# Designing a minibinder for a nuclear transport factor 2 family protein

The surface this binder covers is built mainly from a short stretch of strand and neighbouring helices. The strand carries a phenylalanine and a leucine, while the helices are rich in arginine and glutamate. It belongs to a nuclear transport factor 2 family protein from Algihabitans.

Target sequence: MDEPMQAPDDPSRQDRTSDAPAQGDTGPNDTERNAEAQAALAEDVEALLATFQDRLLERDFDALRELMTDDFTYVDQKGFTLDRPSLLERERRGAENKPETEIQHRLLSATGDGRSAEALVELRFRTVIRRGSSETVYEGRGRERVTLAREASSWRFKAVVIEEQKMTRNGQAAGEEAIEEMHRGS

Starting binder, a helical protein of 70 residues: MEKKLTEKQKRIAFSYFYHNMVYFKDEEDAVESAIKVHPSFYDGEPSEELIKQFKELYREAKKEYEERRR

Backbone model:
Amino acid sequence: MDEPMQAPDDPSRQDRTSDAPAQGDTGPNDTERNAEAQAALAEDVEALLATFQDRLLERDFDALRELMTDDFTYVDQKGFTLDRPSLLERERRGAENKPETEIQHRLLSATGDGRSAEALVELRFRTVIRRGSSETVYEGRGRERVTLAREASSWRFKAVVIEEQKMTRNGQAAGEEAIEEMHRGS
Amino acid sequence: MEKKLTEKQKRIAFSYFYHNMVYFKDEEDAVESAIKVHPSFYDGEPSEELIKQFKELYREAKKEYEERRR
């Protein structure tokens, strides 16, 4: 067995002279308990992400504000930082300009404890902009590092850092000018 | 009392103008938006000095935005 893994504090007392460790003999150990806690965390993070997406689609910006800490920060791929009011205004203006937008998220990992967590999230979007009889389809994929804090028994977003983004315009690789075109809308 | 933006507030306002540049119709729209979004940067009504600082930050952000397009 290669990984041991294990054990952070007392590896020397593992039972070296018996067969491979049996789960039933030891009851839940710290490693199993930690794994169960991390799985529960991942479920909580998934629920928070889904709630945020629902409130965004509803354009309920007061509810979105309450899902974020007062000191929330967002850092884009160029390193510019937005605070909570600044990001929410960007989302409000963006929603006005991009009425046909689909968003999907995928939680890649979540680690933390009962008070703070870090998650890696993949985001995908598809936005359709119509100008007269013309239609342009923008599709994108990004990866975000998310910091979460538990406040008053609720998880809230504390920070988001954009690590990677790619986009296509009508199926062709697209850069920053296409991103600006998409945000201007029709 | 005239209130000036702190250095941290200036950085936040600069980033706000830069990141939202595509949505602003003009400088007046941008400055009015910043006033609305950041009421914690001032007390009561925004002073003429605060408005001047927002205008200067918007112009700096616009210059940076246009320079970074290529």

All structures and effects here come from comparing computer models, and none is measured. Each mutant is made from the reference, meaning the best design so far, and judged against it. Replacements are always in the binder.

## 1. Y18->F

Y18, in the binder's first helix, rests against target F80. What happens when its hydroxyl is removed?

Prediction: The effect is large and positive, and this mutant becomes the reference. F18 still meets target F80, which binder S15 now touches too, and binder H38 gains a hydrogen bond to target D83. A purely nonpolar ring probably suits this patch because it avoids the cost of partly burying a hydroxyl.

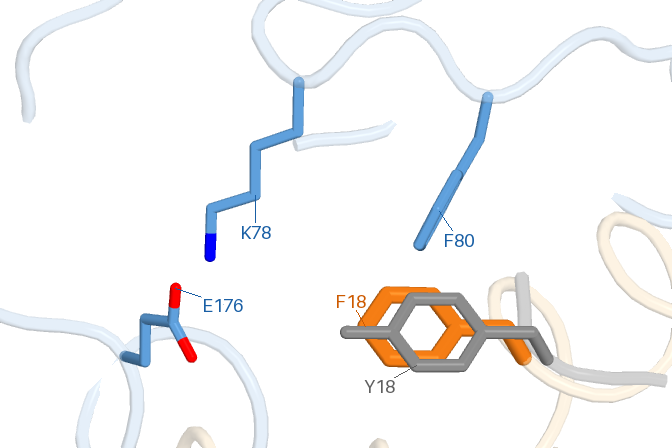
Y18->F, with the old side chain in gray, the new one in orange and target K78, F80 and E176 in blue. These views use one predicted model apiece and draw its polar contacts as dashes; a bond that most other predictions lack is treated as absent in the text.

## 2. H19->A

H19, in the first helix, hydrogen-bonds to target D76 and R90 and touches target L82. How does a methyl group fare in its place?

Prediction: The replacement is predicted to improve binding and is carried forward. A19 touches only target L82. Binder F18 reaches target K78 and the backbone of binder Y23 hydrogen-bonds to target R93, while some other contacts lapse. The histidine's hydrogen bonds may not have repaid the cost of fitting a bulky polar ring here.

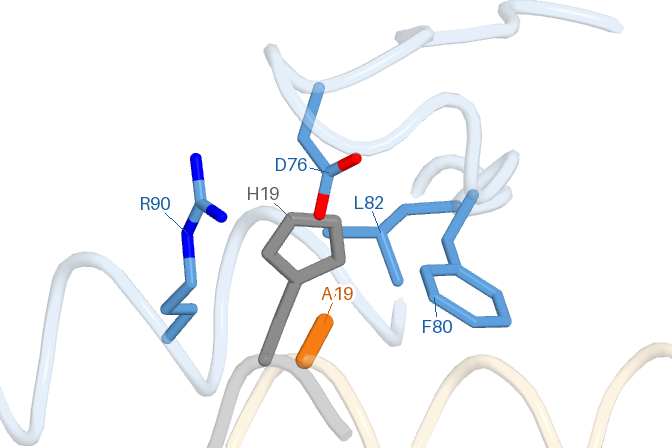
H19->A beside target D76, F80, L82 and R90.

## 3. V22->F

V22, late in the first helix, nestles against target E180, H183 and R184. What does a larger hydrophobic group do?

Prediction: It is predicted to be strongly deleterious, so valine stays. F22 retains only target H183, and binder F18 loses target K78. The site seems to need a compact side chain.

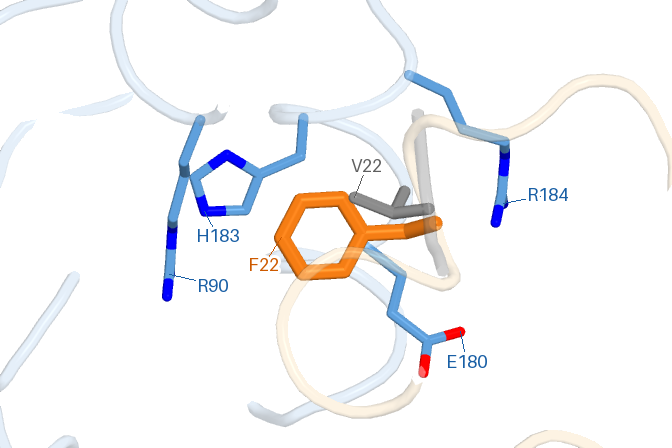
V22->F among target R90, E180, H183 and R184.

## 4. N20->D

N20, in the first helix, lies against target R90. What follows from giving it a negative charge?

Prediction: The effect is strongly negative. D20 does form a salt bridge with target R90, but binder F18 and Y23 lose touch with target K78 and N97, respectively. A charge may be costly to accommodate in this spot, even with a partner available.

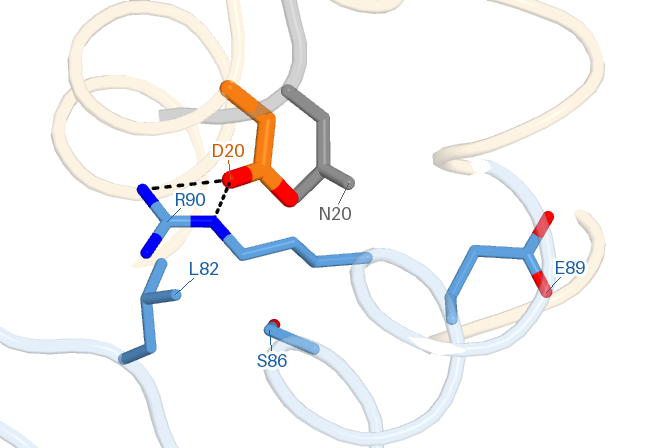
N20->D with target L82, S86, E89 and R90.

## 5. D29->E/R69->Y

D29, in the second helix, forms a salt bridge with target R93, and R69, in the third, forms one with target E180. What comes of lengthening the acid and exchanging the arginine for an aromatic residue?

Prediction: The pair is predicted to be beneficial, and both replacements enter the reference. E29 keeps the bridge to target R93. Y69 lies along target E176, E177 and E180, hydrogen-bonding to E176. Binder R68 trades target F80 for a salt bridge with E176, while binder V22 loses target E180. Broader coverage of this acidic stretch may explain the gain, but neither replacement is tested alone.

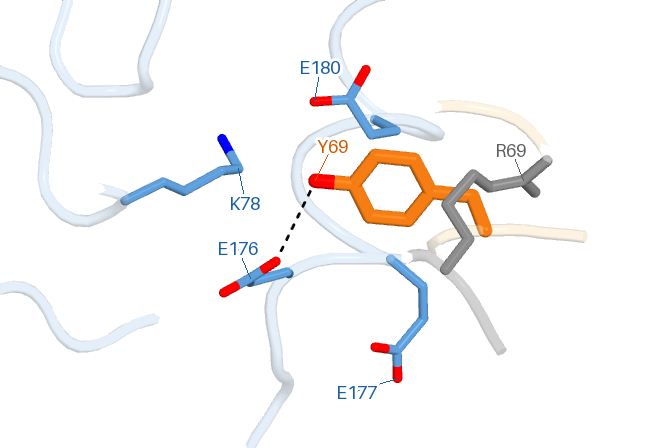
R69->Y near target K78, E176, E177 and E180.

## 6. F41->H

F41, in a binder loop, only grazes target D83. Does a more polar ring make a difference?

Prediction: Histidine is predicted to impair binding and is not retained. H41 has no persistent contact with the target. So marginal a change in contacts explains little; phenylalanine may instead help support the binder's own loop.

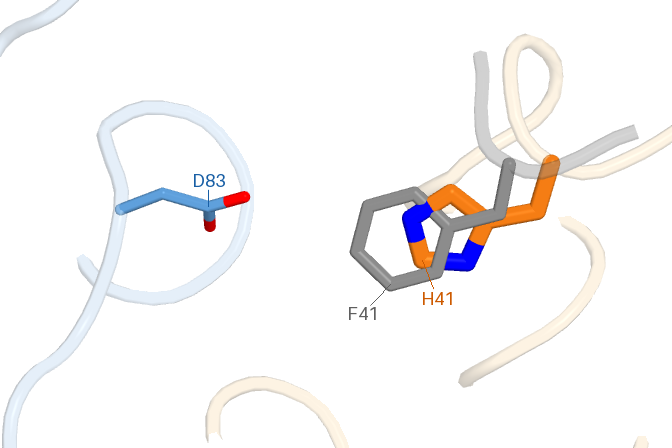
F41->H and target D83.

## 7. Y23->W/S33->W

Y23, ending the first helix, touches target R93, G94 and N97 and hydrogen-bonds to target H183. S33, in the second helix, hydrogen-bonds to target R93. What if both become tryptophan?

Prediction: A large negative effect is predicted, and the binder can no longer be placed reliably on the target. The bulky rings may crowd the region around target R93, though their separate effects are unknown.

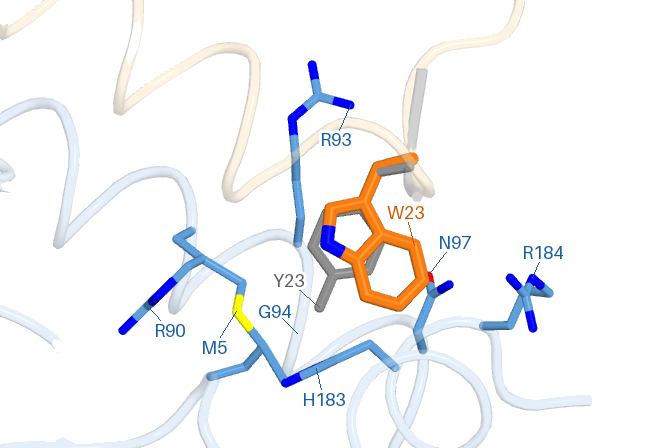
Y23->W, overlaid on the reference pose, with target R90, R93, G94, N97, H183 and R184.

## 8. Y23->L/R68->L

Y23 spans from target R93 to H183, while R68, in the third helix, touches target K78 and pairs with target E176. How does leucine serve at both positions?

Prediction: This mutant is predicted to impair binding severely, and its modelled arrangement is too uncertain to assign contacts. Leucine can supply neither the tyrosine's hydrogen bond nor the arginine's salt bridge, and either loss could matter.

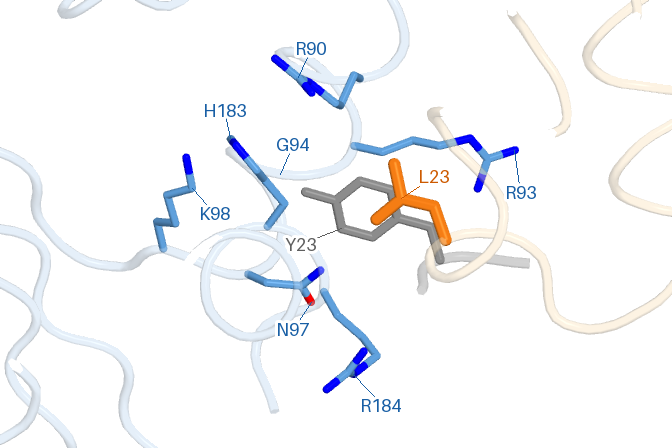
Y23->L amid target R90, R93, G94, N97, K98, H183 and R184.

## 9. F14->W/V37->D

F14, in the first helix, leans on target F80. V37, in the second, sits against target P85 and E89. What results from a larger ring and a new acid?

Prediction: The combination is predicted to be highly deleterious. W14 still meets target F80, but D37 puts a negative charge close to target E89. Binder S15, H38 and R68 lose their links to target F80, D83 and E176, respectively, and R68 now touches F80. Charge repulsion is a plausible cause, although the tryptophan may contribute.

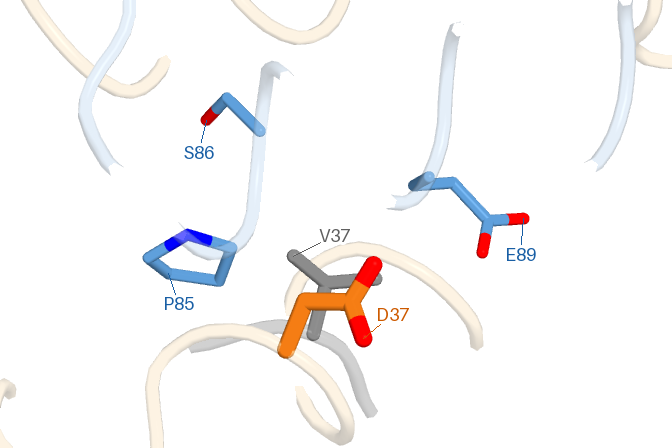
V37->D next to target P85, S86 and E89.

## 10. N20->Y

Binder N20 contacts target R90 and has a small amide side chain. What is the effect of an aromatic ring here?

Prediction: The predicted effect is strongly negative, with no dependable model of the complex. Tyrosine is probably too large. Together with the aspartate result, this suggests that the position needs both small size and neutrality.

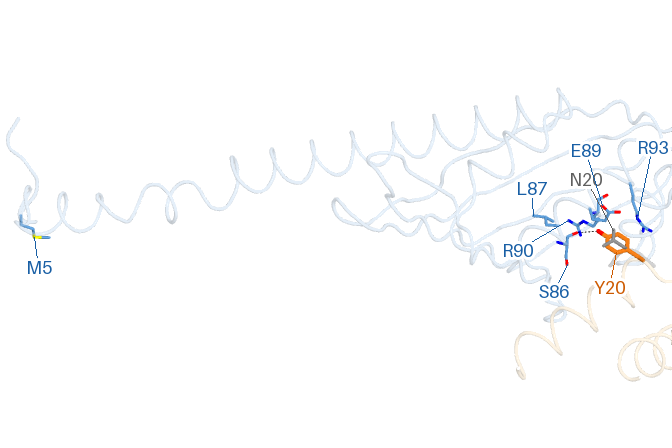
N20->Y with target M5, S86, L87, E89, R90 and R93.

## 11. F14->W/Y65->S

F14 contacts target F80, and Y65, in the third helix, touches and hydrogen-bonds to target E180. What happens when the first grows and the second shrinks?

Prediction: These replacements are predicted to impair binding greatly. W14 stays on target F80, while S65 makes no lasting target contact, presumably being too short. Binder S15, H38 and R68 change contacts just as in mutant 9. That implicates the shared tryptophan in those shifts, without showing how much of the penalty it causes.

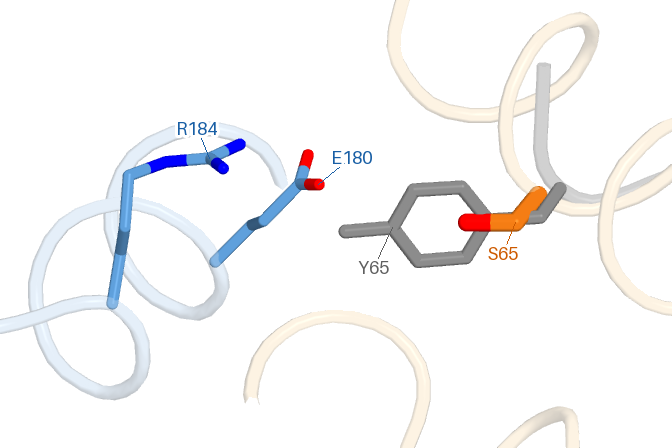
Y65->S near target E180 and R184.

## 12. V22->R/Y65->V

V22 sits against target H183 and R184, and Y65 hydrogen-bonds to nearby target E180. How do a long cation and a short hydrophobic group compare?

Prediction: Their joint effect is large and negative, leaving the binder's placement uncertain. Arginine, like phenylalanine earlier, may be too big for position 22, and it could repel target R184. V65 also lacks the hydrogen-bonding hydroxyl, so the cause remains open.

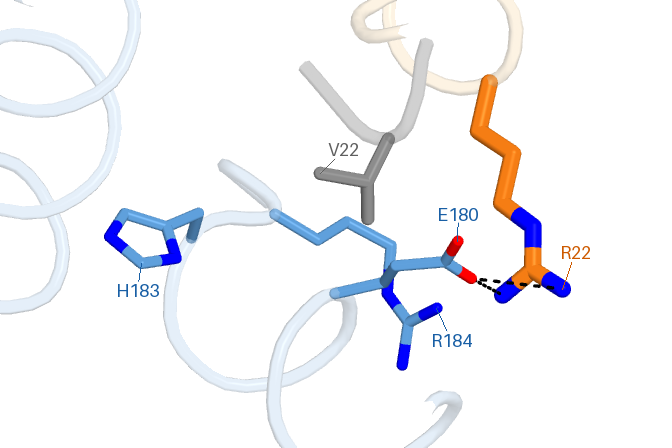
V22->R beside target E180, H183 and R184.

## 13. N20->R

Binder N20 lies against target R90, with the acidic target E89 nearby. What does a positive charge do here?

Prediction: Arginine is predicted to be strongly deleterious, and no trustworthy bound arrangement emerges. Its length and its charge beside target R90 are likely liabilities. Acidic, aromatic and basic replacements all point toward a small, uncharged residue at this position.

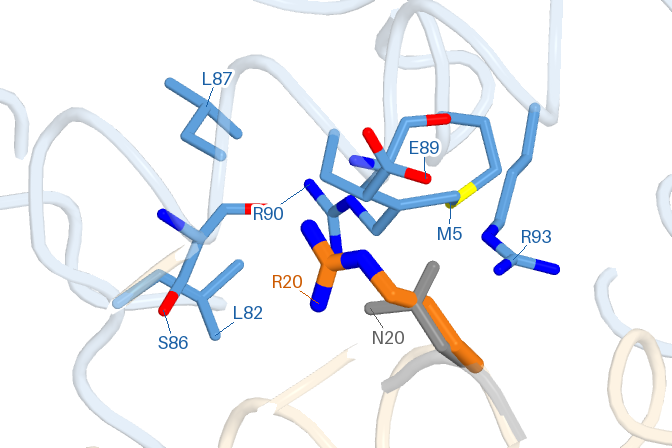
N20->R, overlaid on the reference pose, with target L82, S86, L87, E89, R90 and R93.

## 14. E29->W/Y69->N

E29 pairs with target R93, and Y69 covers target E176, E177 and E180. What if the acid becomes a large ring and the tyrosine a small amide?

Prediction: The mutant is predicted to impair binding sharply, and its contacts cannot be read with confidence. Tryptophan cannot form the salt bridge, and asparagine offers much less surface than tyrosine. Either change might be responsible.

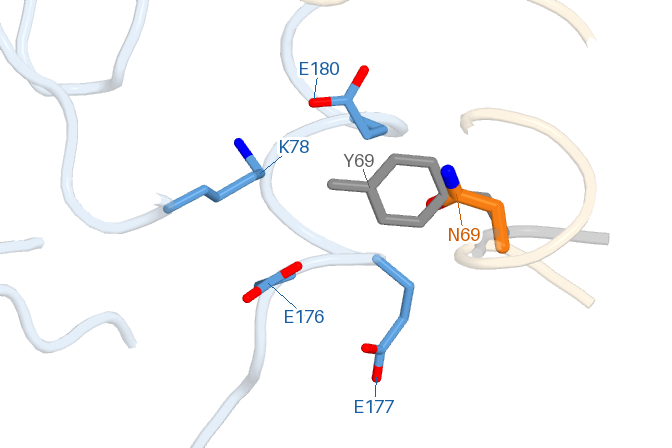
Y69->N, overlaid on the reference pose, with target K78, E176, E177 and E180.

## 15. F18->Y/V37->K

F18 rests on target F80, and V37 on target P85 and E89. What comes of restoring the hydroxyl while placing a lysine near that glutamate?

Prediction: The predicted effect is strongly negative, and the model settles on no reliable complex. Mutant 1 suggests that the hydroxyl accounts for some of the loss. Any attraction between lysine and target E89 is evidently not enough to compensate, though the lysine's own effect is not isolated.

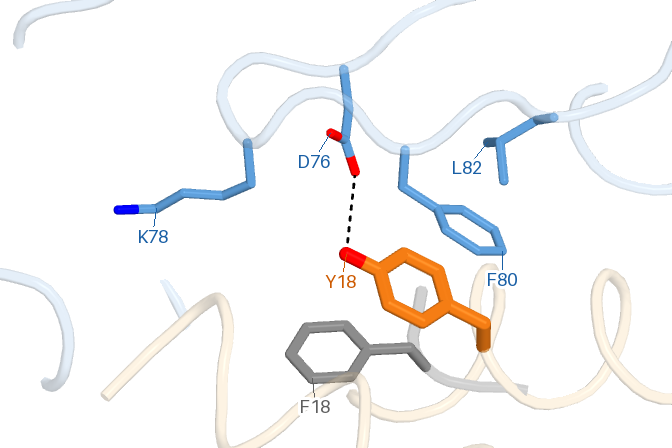
F18->Y among target D76, K78, F80 and L82.

## What this target wants

The best design is mutant 5, which carries Y18->F/H19->A/D29->E/R69->Y relative to the start. It is predicted to bind far better than the starting binder, and its interface is modelled with confidence.

Final sequence: MEKKLTEKQKRIAFSYFFANMVYFKDEEEAVESAIKVHPSFYDGEPSEELIKQFKELYREAKKEYEERYR

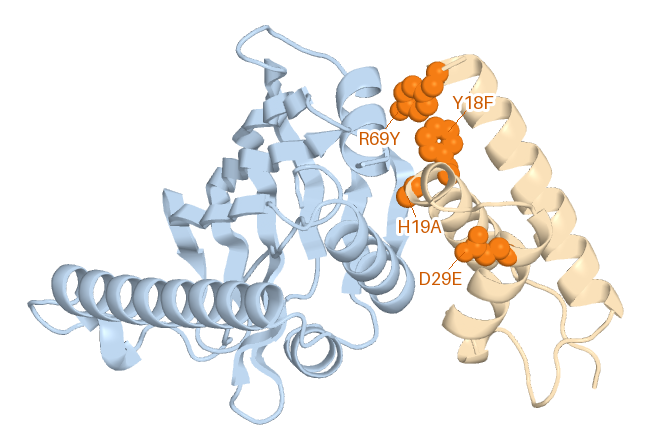
The final complex, with the target in pale blue, the binder in pale orange and side chains that differ from the start as orange spheres.

The predictions favor a largely nonpolar face on the binder's first helix, with F14 and F18 against target F80 and a small A19 against target L82. Further along, they favor small, neutral N20 beside target R90 and compact V22 against target H183 and R184. Binder Y23 spans the target helices and hydrogen-bonds to target H183.

Around this core, the favored design meets charged residues with complementary partners. Binder E29 and S33 engage target R93, while Y65, R68 and Y69 cover the target's acidic stretch from E176 to E180. Binder V37 provides uncharged contact with target P85 and E89. Support for these positions, as for F14 and Y23, is less direct because they are changed only in pairs.

The predictions argue against a hydroxyl on the ring at binder position 18, charge or bulk at 20, a large side chain at 22 and histidine at 41. They also favor fit over simply adding polar bonds: giving up hydrogen bonds at position 19 accompanies a predicted gain, while adding a salt bridge at 20 accompanies a large predicted loss.